# Antibody substitutions against a DUF7723 domain-containing protein

Target, a DUF7723 domain-containing protein from Eubacteriales: MQLDIKDVADAADMIINGYAYTQEGKYIRILNLNRPNHAAVIYDDKIVETNMDDIENQIVLDYYLNNKQFMED

Starting antibody Fv, numbered sequentially along each chain: VH: QVQLQESGPGLVKPSQTLSLTCSFSGFSLSEKKVRLGWIRQPSGKGLEWLAYIFRKDSKLYNPSLKSRLTISKDTSKNQVSLKITSVTAADTAVYFCARLEKNLIKYWGQGTLVTVSS VL: DIQMTQSTSSLSASVGDRVTITCRASQRFGYNVAWYQQKPGKAVKLLIYYANRLESGVPSRFSGSGSGTDYTLTISSLQQEDFATYFCQQAYDIQPTFGQGTKLEIK

The two are predicted to dock like this:
Amino acid sequence: MQLDIKDVADAADMIINGYAYTQEGKYIRILNLNRPNHAAVIYDDKIVETNMDDIENQIVLDYYLNNKQFMED
Amino acid sequence: QVQLQESGPGLVKPSQTLSLTCSFSGFSLSEKKVRLGWIRQPSGKGLEWLAYIFRKDSKLYNPSLKSRLTISKDTSKNQVSLKITSVTAADTAVYFCARLEKNLIKYWGQGTLVTVSS
Amino acid sequence: DIQMTQSTSSLSASVGDRVTITCRASQRFGYNVAWYQQKPGKAVKLLIYYANRLESGVPSRFSGSGSGTDYTLTISSLQQEDFATYFCQQAYDIQPTFGQGTKLEIK
Repeated sequence: MQLDIKDVADAADMIINGYAYTQEGKYIRILNLNRPNHAAVIYDDKIVETNMDDIENQIVLDYYLNNKQFMED
Repeated sequence: QVQLQESGPGLVKPSQTLSLTCSFSGFSLSEKKVRLGWIRQPSGKGLEWLAYIFRKDSKLYNPSLKSRLTISKDTSKNQVSLKITSVTAADTAVYFCARLEKNLIKYWGQGTLVTVSS
Repeated sequence: DIQMTQSTSSLSASVGDRVTITCRASQRFGYNVAWYQQKPGKAVKLLIYYANRLESGVPSRFSGSGSGTDYTLTISSLQQEDFATYFCQQAYDIQPTFGQGTKLEIK
């Protein structure tokens, strides 16, 4: 089953500039709520899977690194 | 069942420190995803967020006011506090305590009026 | 910096009217808009989140719509208790911004 993007937003641990960040174990899953086919995964403070371009990847990584203290884990 | 109640001094003189306390019930500060904060509204004007405090004690302040704001919590008393130093007439407002879920303000207190006057 | 603009500061209406209140964002974003109801001396109440989801316990006469930059709150048949100030909020970023509010007054 495919989740509604509003359900993804509701389940997220943090939302920064329309990017939903969800902690799943040691991984952080990222979804662009405005372009929901744009997703990435962070592990050990690095992007390890993505279908975003290099500019968007750097943006979402920077948001994470600057705001990860606001994740609830 | 969730309730938040602000307590404040009512009247504060300019240059003094404004201290506010929020008492709450229906949840615990130790619960996951609990986020609390303060928002104010000058008379007849818009809402201005002031500060959030997170379960693990991370704090986020409104950058325009950050040098004057201190938010803190007391888990054993179910309280969150805000201090604003060096107050002026511009700090006259109704002050709201709030509980957030992500970026949404799910629960608000009734507000407490603080007037800064000589 | 995402600014939320409510161009109408006050609106007069009668019981039974259909009322629409608008909010415009300074940039396009998804659905992360919330609507609140404020009455003097009472706790502010969340009505709508994610542009069109109704908060639990809110009457079904309230609805929200919009995407991109333009968002609306609609009250389909205005009741006496609906006279209040309504404001939108972007929940798109961790630092919230609010519309200026629209005061709904009895005609």

All structures and binding outcomes here come from a structure prediction model, not from measurement.

1. What does heavy-chain K102H in CDR-H3 do to the starting design? Prediction: It underperforms in silico. Lys102 hydrogen-bonds to the backbone of target Asp10 and rests against Asp10 and Ala12. The histidine variant cannot be placed reliably, but a rigid ring may fit this site poorly. The starting design remains the incumbent, the best so far.

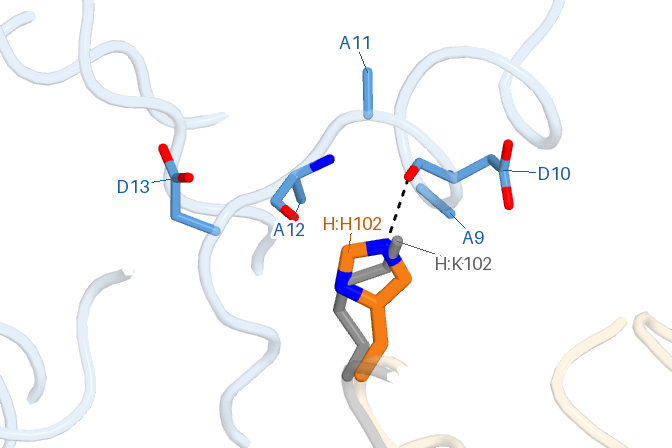
Heavy-chain K102H, with the old side chain in gray, the new one in orange and target Ala9 through Asp13 in blue. Throughout, dashed lines are the polar contacts of just the one model drawn; the text counts only contacts that most of the models share.

2. How does heavy-chain S58Q in CDR-H2 fare? Prediction: Predicted affinity falls, so serine stays. Ser58 sits against target Gln69 and Phe70 and hydrogen-bonds to the Gln69 backbone. Glutamine's contacts are uncertain; it may be too long to make that close bond.

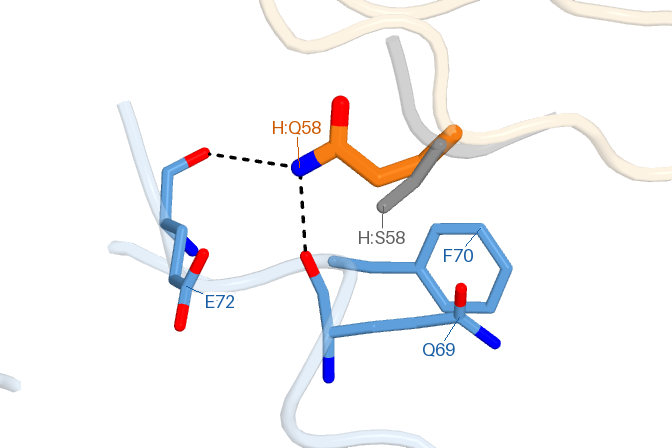
Heavy-chain S58Q beside target Gln69, Phe70 and Glu72.

3. What follows from heavy-chain R35N in CDR-H1? Prediction: The substitution is computed to be unfavorable and is dropped. Arg35 hydrogen-bonds to the backbone of target Asp13 and forms a salt bridge with target Glu72. No dependable structure emerges, but asparagine lacks the charge and probably the reach to replace it.

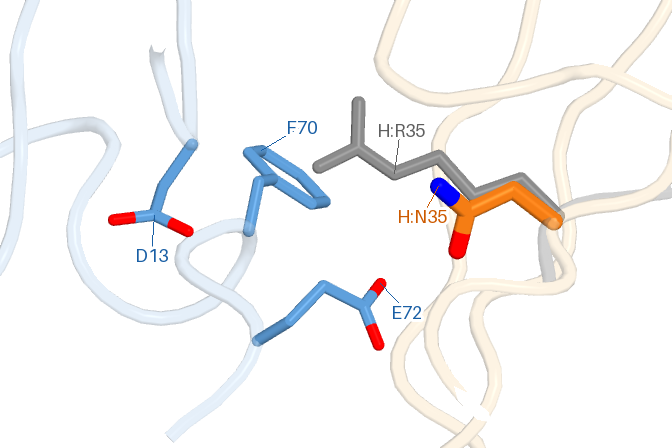
Heavy-chain R35N, laid onto the earlier design's pose, with target Asp13, Phe70 and Glu72.

4. How does heavy-chain L60Y in CDR-H2 compare with the incumbent? Prediction: Predicted binding is reduced, and leucine is retained. Leu60 makes a hydrophobic contact with target Phe70. The larger, more polar tyrosine may crowd that ring, although its position is unresolved.

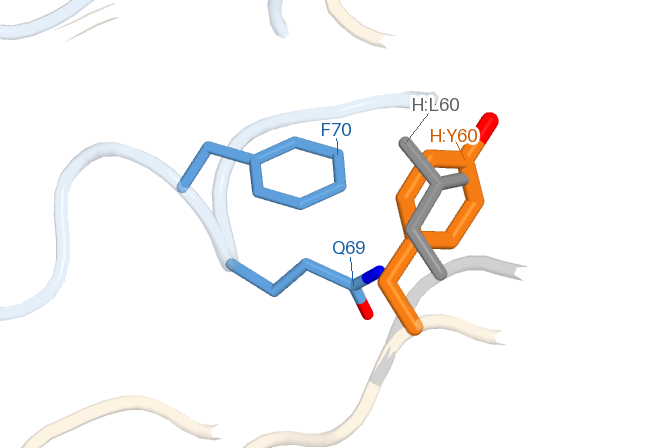
Heavy-chain L60Y near target Gln69 and Phe70.

5. What is the effect of light-chain Y31R in CDR-L1? Prediction: The variant underperforms in silico and is set aside. Tyr31 lies against Ile5 and Lys6 of a target helix. The new arrangement is uncertain, but arginine would replace an aromatic surface with a positive charge near that lysine.

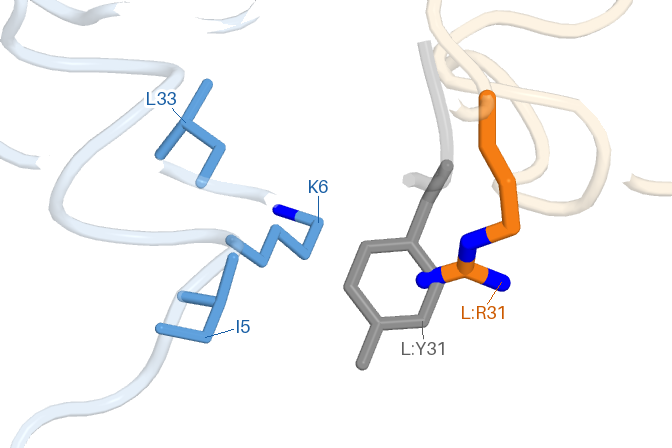
Light-chain Y31R with target Ile5, Lys6 and Leu33.

6. What happens with light-chain Y50A in CDR-L2? Prediction: Predicted affinity falls, and the incumbent stands. Tyr50 covers target Lys6, Ala9 and Asp10 and hydrogen-bonds to the Asp10 backbone. The model cannot settle on a pose for the variant, whose methyl group presumably leaves this helix face exposed.

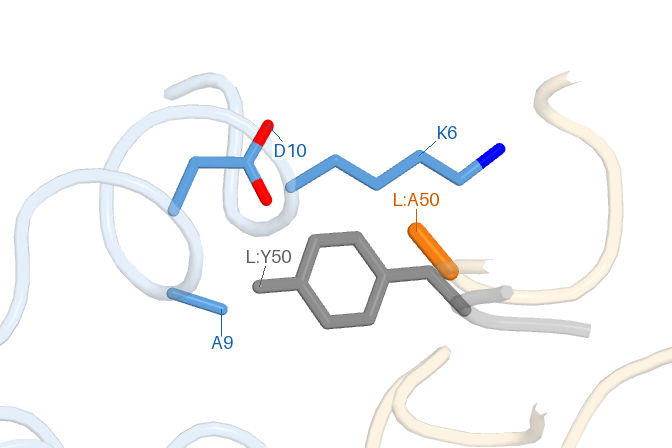
Light-chain Y50A with target Lys6, Ala9 and Asp10.

7. How does light-chain G30M in CDR-L1 perform? Prediction: Predicted binding is essentially unchanged, so glycine stays. Both residues hydrogen-bond through their backbone to target Asn34. Methionine adds packing against target Ile5 and Asn34, showing that an extra contact need not bring a computed gain.

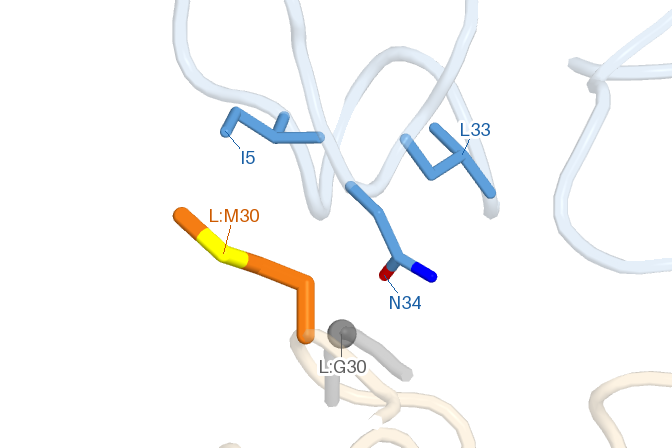
Light-chain G30M beside target Ile5, Leu33 and Asn34.

8. What does light-chain Y92L in CDR-L3 do? Prediction: It is computed to be about neutral and is not adopted. Leucine keeps tyrosine's backbone pairing and packing with target Asn17 and Gly18, but loses the contacts with target Asn34 and a further hydrogen bond to the Asn17 backbone. This suggests that the phenol group is dispensable.

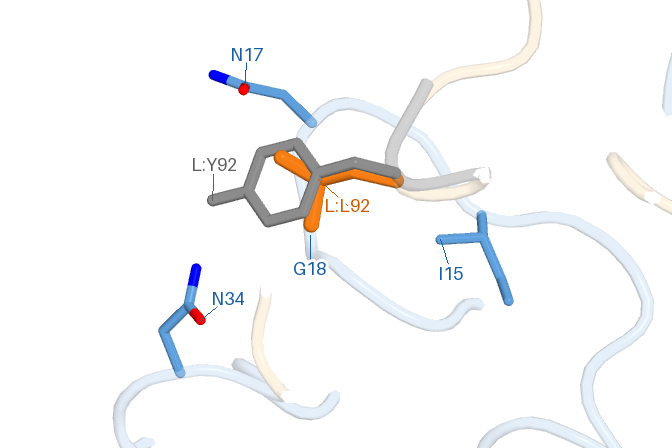
Light-chain Y92L with target Ile15, Asn17, Gly18 and Asn34.

9. What comes of heavy-chain K33Y in CDR-H1? Prediction: Predicted binding is reduced, and lysine remains. Lys33 forms a salt bridge with target Asp13, touches target Glu72 and hydrogen-bonds to it through its own backbone. Tyrosine has no trustworthy placement, but losing a positive charge between these acids is a plausible cost.

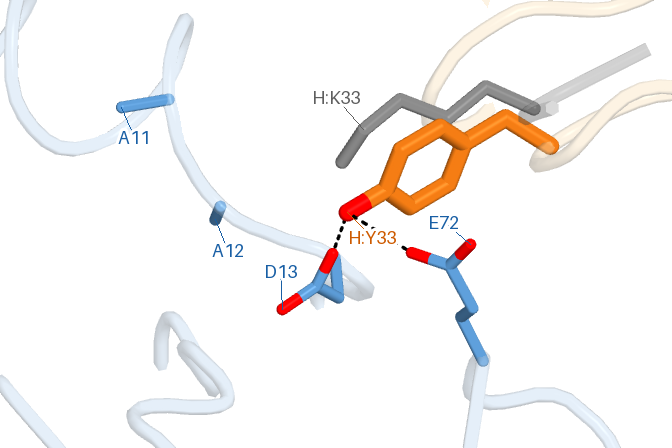
Heavy-chain K33Y near target Asp13 and Glu72.

10. How does heavy-chain K102V in CDR-H3 fare? Prediction: It outperforms the incumbent in silico and replaces it. Where lysine contacts target Asp10 and Ala12, valine settles against Met14 and Ile15 of the target strand. Light-chain Ile94 also gains a backbone-to-backbone hydrogen bond with target Ile15. A compact hydrophobic residue seems to seat this nonpolar stretch better.

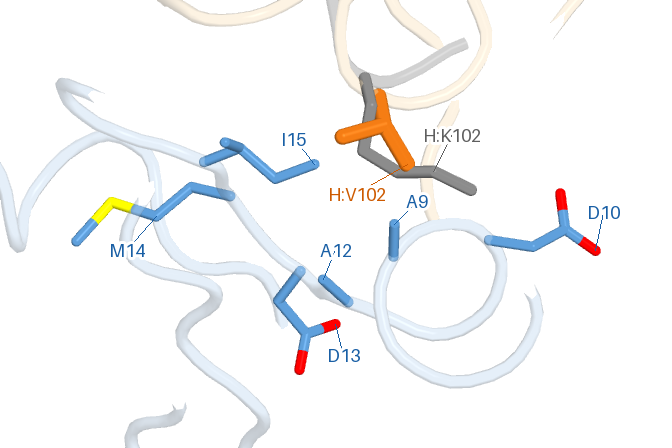
Heavy-chain K102V with target Asp10, Ala12, Met14 and Ile15.

11. What does heavy-chain V102Y do at the same position? Prediction: Predicted affinity falls sharply, so valine is kept. Its fit against target Met14 and Ile15 gives way to an uncertain pose. Together with the histidine result, this suggests too little room for a ring.

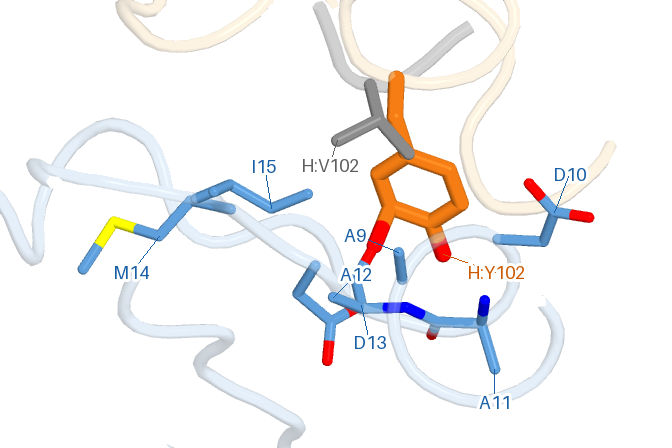
Heavy-chain V102Y beside target Ala9 through Ile15.

12. How does light-chain Y92I in CDR-L3 compare? Prediction: Predicted binding is improved, making this variant the incumbent. Before the substitution, Tyr92 contacts target Asn17, Gly18 and Asn34 but pairs backbone to backbone only with Gly18. Ile92 pairs with both Asn17 and Gly18 while shedding the other contacts, and light-chain Gln27 gains a hydrogen bond to target Asn17. Heavy-chain Arg35 and Arg55 lose salt bridges to target Glu72. Isoleucine's β-branching may favor an extended backbone, though leucine's neutral result comes from a design lacking heavy-chain K102V, so the comparison is imperfect.

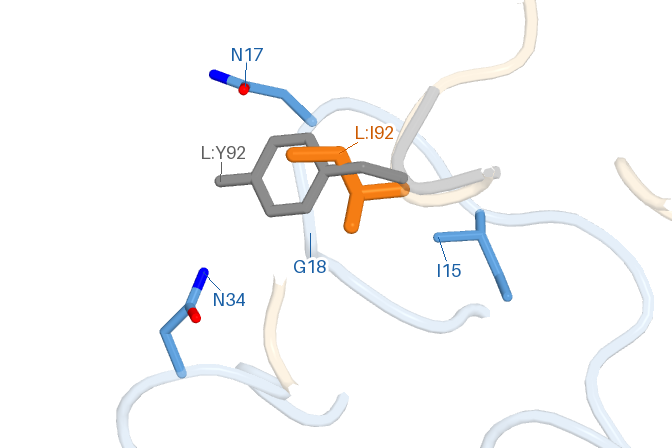
Light-chain Y92I with target Ile15, Asn17, Gly18 and Asn34.

13. What is the effect of light-chain I94P in CDR-L3? Prediction: It is computed to be strongly unfavorable and is discarded. Ile94 pairs with the backbone of target Ile15 and nestles against target Ile16 and Phe70. The variant's geometry is unresolved, but proline has no amide hydrogen and probably disrupts the pairing.

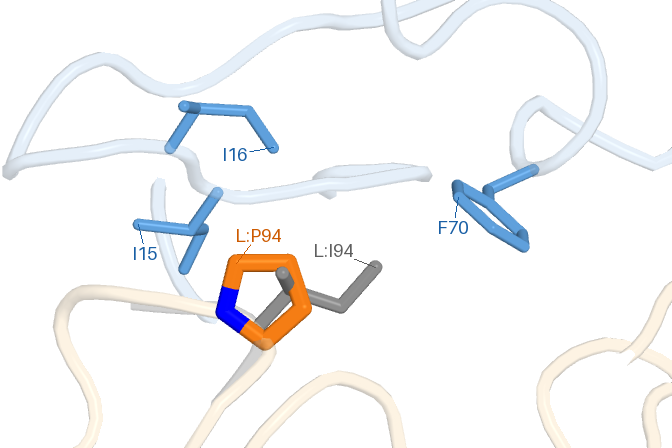
Light-chain I94P near target Ile15, Ile16 and Phe70.

14. What happens with light-chain D93N in CDR-L3? Prediction: Predicted binding is greatly reduced, and aspartate stays. Asp93 hydrogen-bonds to the backbone of target Asn17. Asparagine, which cannot be placed with confidence, may be a weaker acceptor, but that contact alone hardly explains so large a loss.

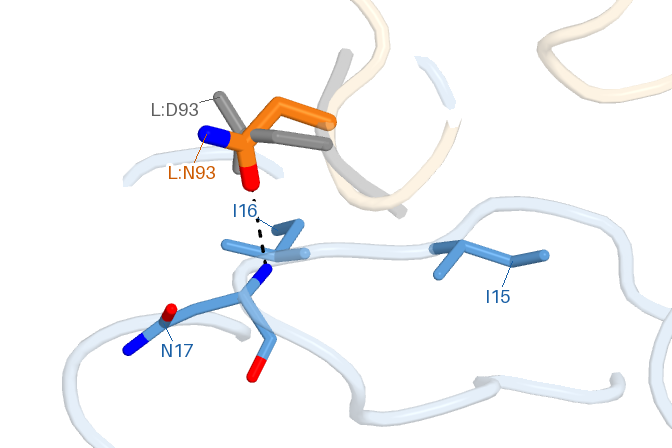
Light-chain D93N with target Ile15, Ile16 and Asn17.

15. How does heavy-chain R35G in CDR-H1 perform? Prediction: It underperforms by a wide margin in silico and is dropped. In the incumbent, Arg35 still hydrogen-bonds to the backbone of target Asp13. Glycine, like asparagine, yields no reliable pose, consistent with a need for a long hydrogen-bond donor here.

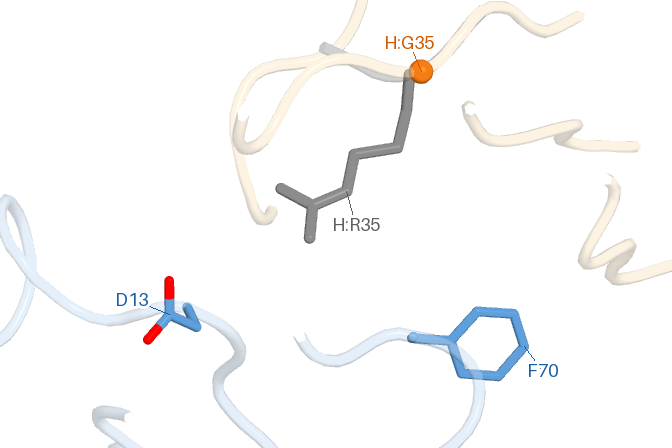
Heavy-chain R35G near target Asp13 and Phe70.

16. What follows from light-chain N52D in CDR-L2? Prediction: Predicted affinity rises, and the substitution is carried forward. A hydrogen bond to target Lys6 becomes a salt bridge with little change in side-chain size. The charge pairing apparently outweighs the loss of a hydrogen bond between light-chain Tyr50 and the backbone of target Ala9.

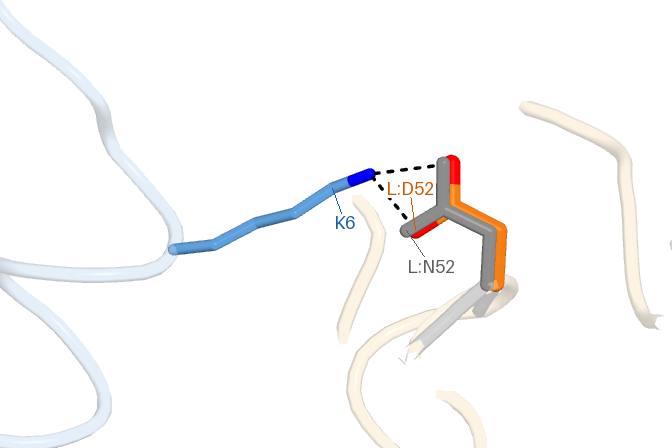
Light-chain N52D beside target Lys6.

17. What does light-chain Y31F in CDR-L1 do? Prediction: It is computed to be favorable and joins the incumbent. Phenylalanine keeps tyrosine's contacts with target Ile5 and Lys6 and adds Ala9 and Leu33. Elsewhere, light-chain Ile92 gains packing against target Gly18, while light-chain Tyr50 loses its hydrogen bonds to target Asp10. Removing the hydroxyl probably suits this largely nonpolar patch, which would also account for arginine's result.

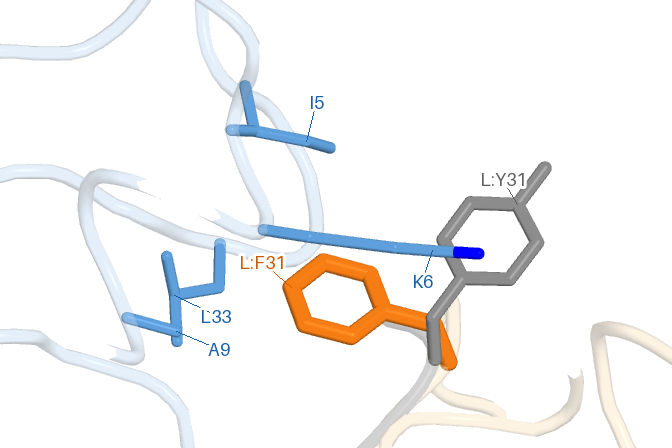
Light-chain Y31F with target Ile5, Lys6, Ala9 and Leu33.

18. How does light-chain D93L in CDR-L3 fare? Prediction: Predicted affinity falls steeply, and the incumbent stands. Asp93 lies against target Asn17 and hydrogen-bonds to its backbone, whereas leucine only grazes target Ile15 and Asn17. Light-chain Ile92 loses its backbone bond with target Gly18, and light-chain Ile94 loses both its backbone bond with target Ile15 and its packing against Ile16. Given the asparagine result as well, the carboxylate may hold this loop in position.

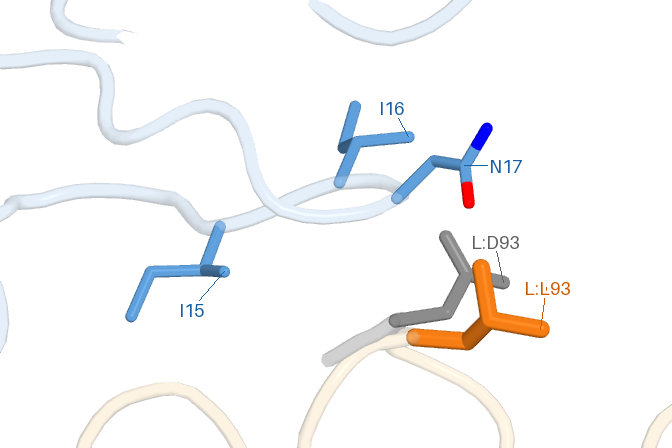
Light-chain D93L with target Ile15, Ile16 and Asn17.

The best design overall combines heavy-chain K102V with light-chain Y31F, N52D and Y92I. It far outperforms the starting design in silico, and its interface is modelled with confidence.

Final sequence: VH: QVQLQESGPGLVKPSQTLSLTCSFSGFSLSEKKVRLGWIRQPSGKGLEWLAYIFRKDSKLYNPSLKSRLTISKDTSKNQVSLKITSVTAADTAVYFCARLEVNLIKYWGQGTLVTVSS VL: DIQMTQSTSSLSASVGDRVTITCRASQRFGFNVAWYQQKPGKAVKLLIYYADRLESGVPSRFSGSGSGTDYTLTISSLQQEDFATYFCQQAIDIQPTFGQGTKLEIK

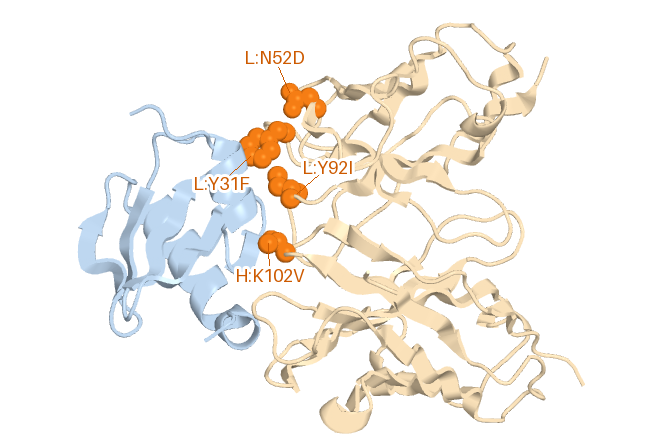
The whole final complex, with the target in pale blue, the binder in pale orange and side chains that differ from the start as orange spheres.

What does this target want from a binder? Along the target strand and loop from Asp13 to Gly18, the predictions favor backbone hydrogen bonds supported by compact hydrophobic side chains. Light-chain Ile92 and Ile94 pair with the target backbone, and the position between them favors aspartate. Heavy-chain Val102 meets target Met14 and Ile15, while heavy-chain Arg35 and Asn103 bond to the backbones of target Asp13 and Ile15, respectively.

On the target helix from Ile5 to Asp10, the predictions favor aromatic packing from light-chain Phe31 and Tyr50, bordered by complementary charges: light-chain Asp52 for target Lys6, and light-chain Arg53, left untested, for target Asp4 and Asp7. Near target Gln69 and Phe70, they favor a small polar residue at heavy-chain 58 and an aliphatic one at heavy-chain 60. Basic heavy-chain residues line the target's acidic tail, with Lys33 contacting target Glu72 and both Arg35 and Arg55 again forming salt bridges to it in the final model.

The predictions argue most strongly against tyrosine at heavy-chain 102, glycine at heavy-chain 35, proline at light-chain 94 and loss of the light-chain Asp93 carboxylate. They also disfavor histidine at heavy-chain 102, asparagine at heavy-chain 35, tyrosine at heavy-chain 33, the larger residues tried at heavy-chain 58 and 60, and removal of the aromatic rings at light-chain 31 and 50.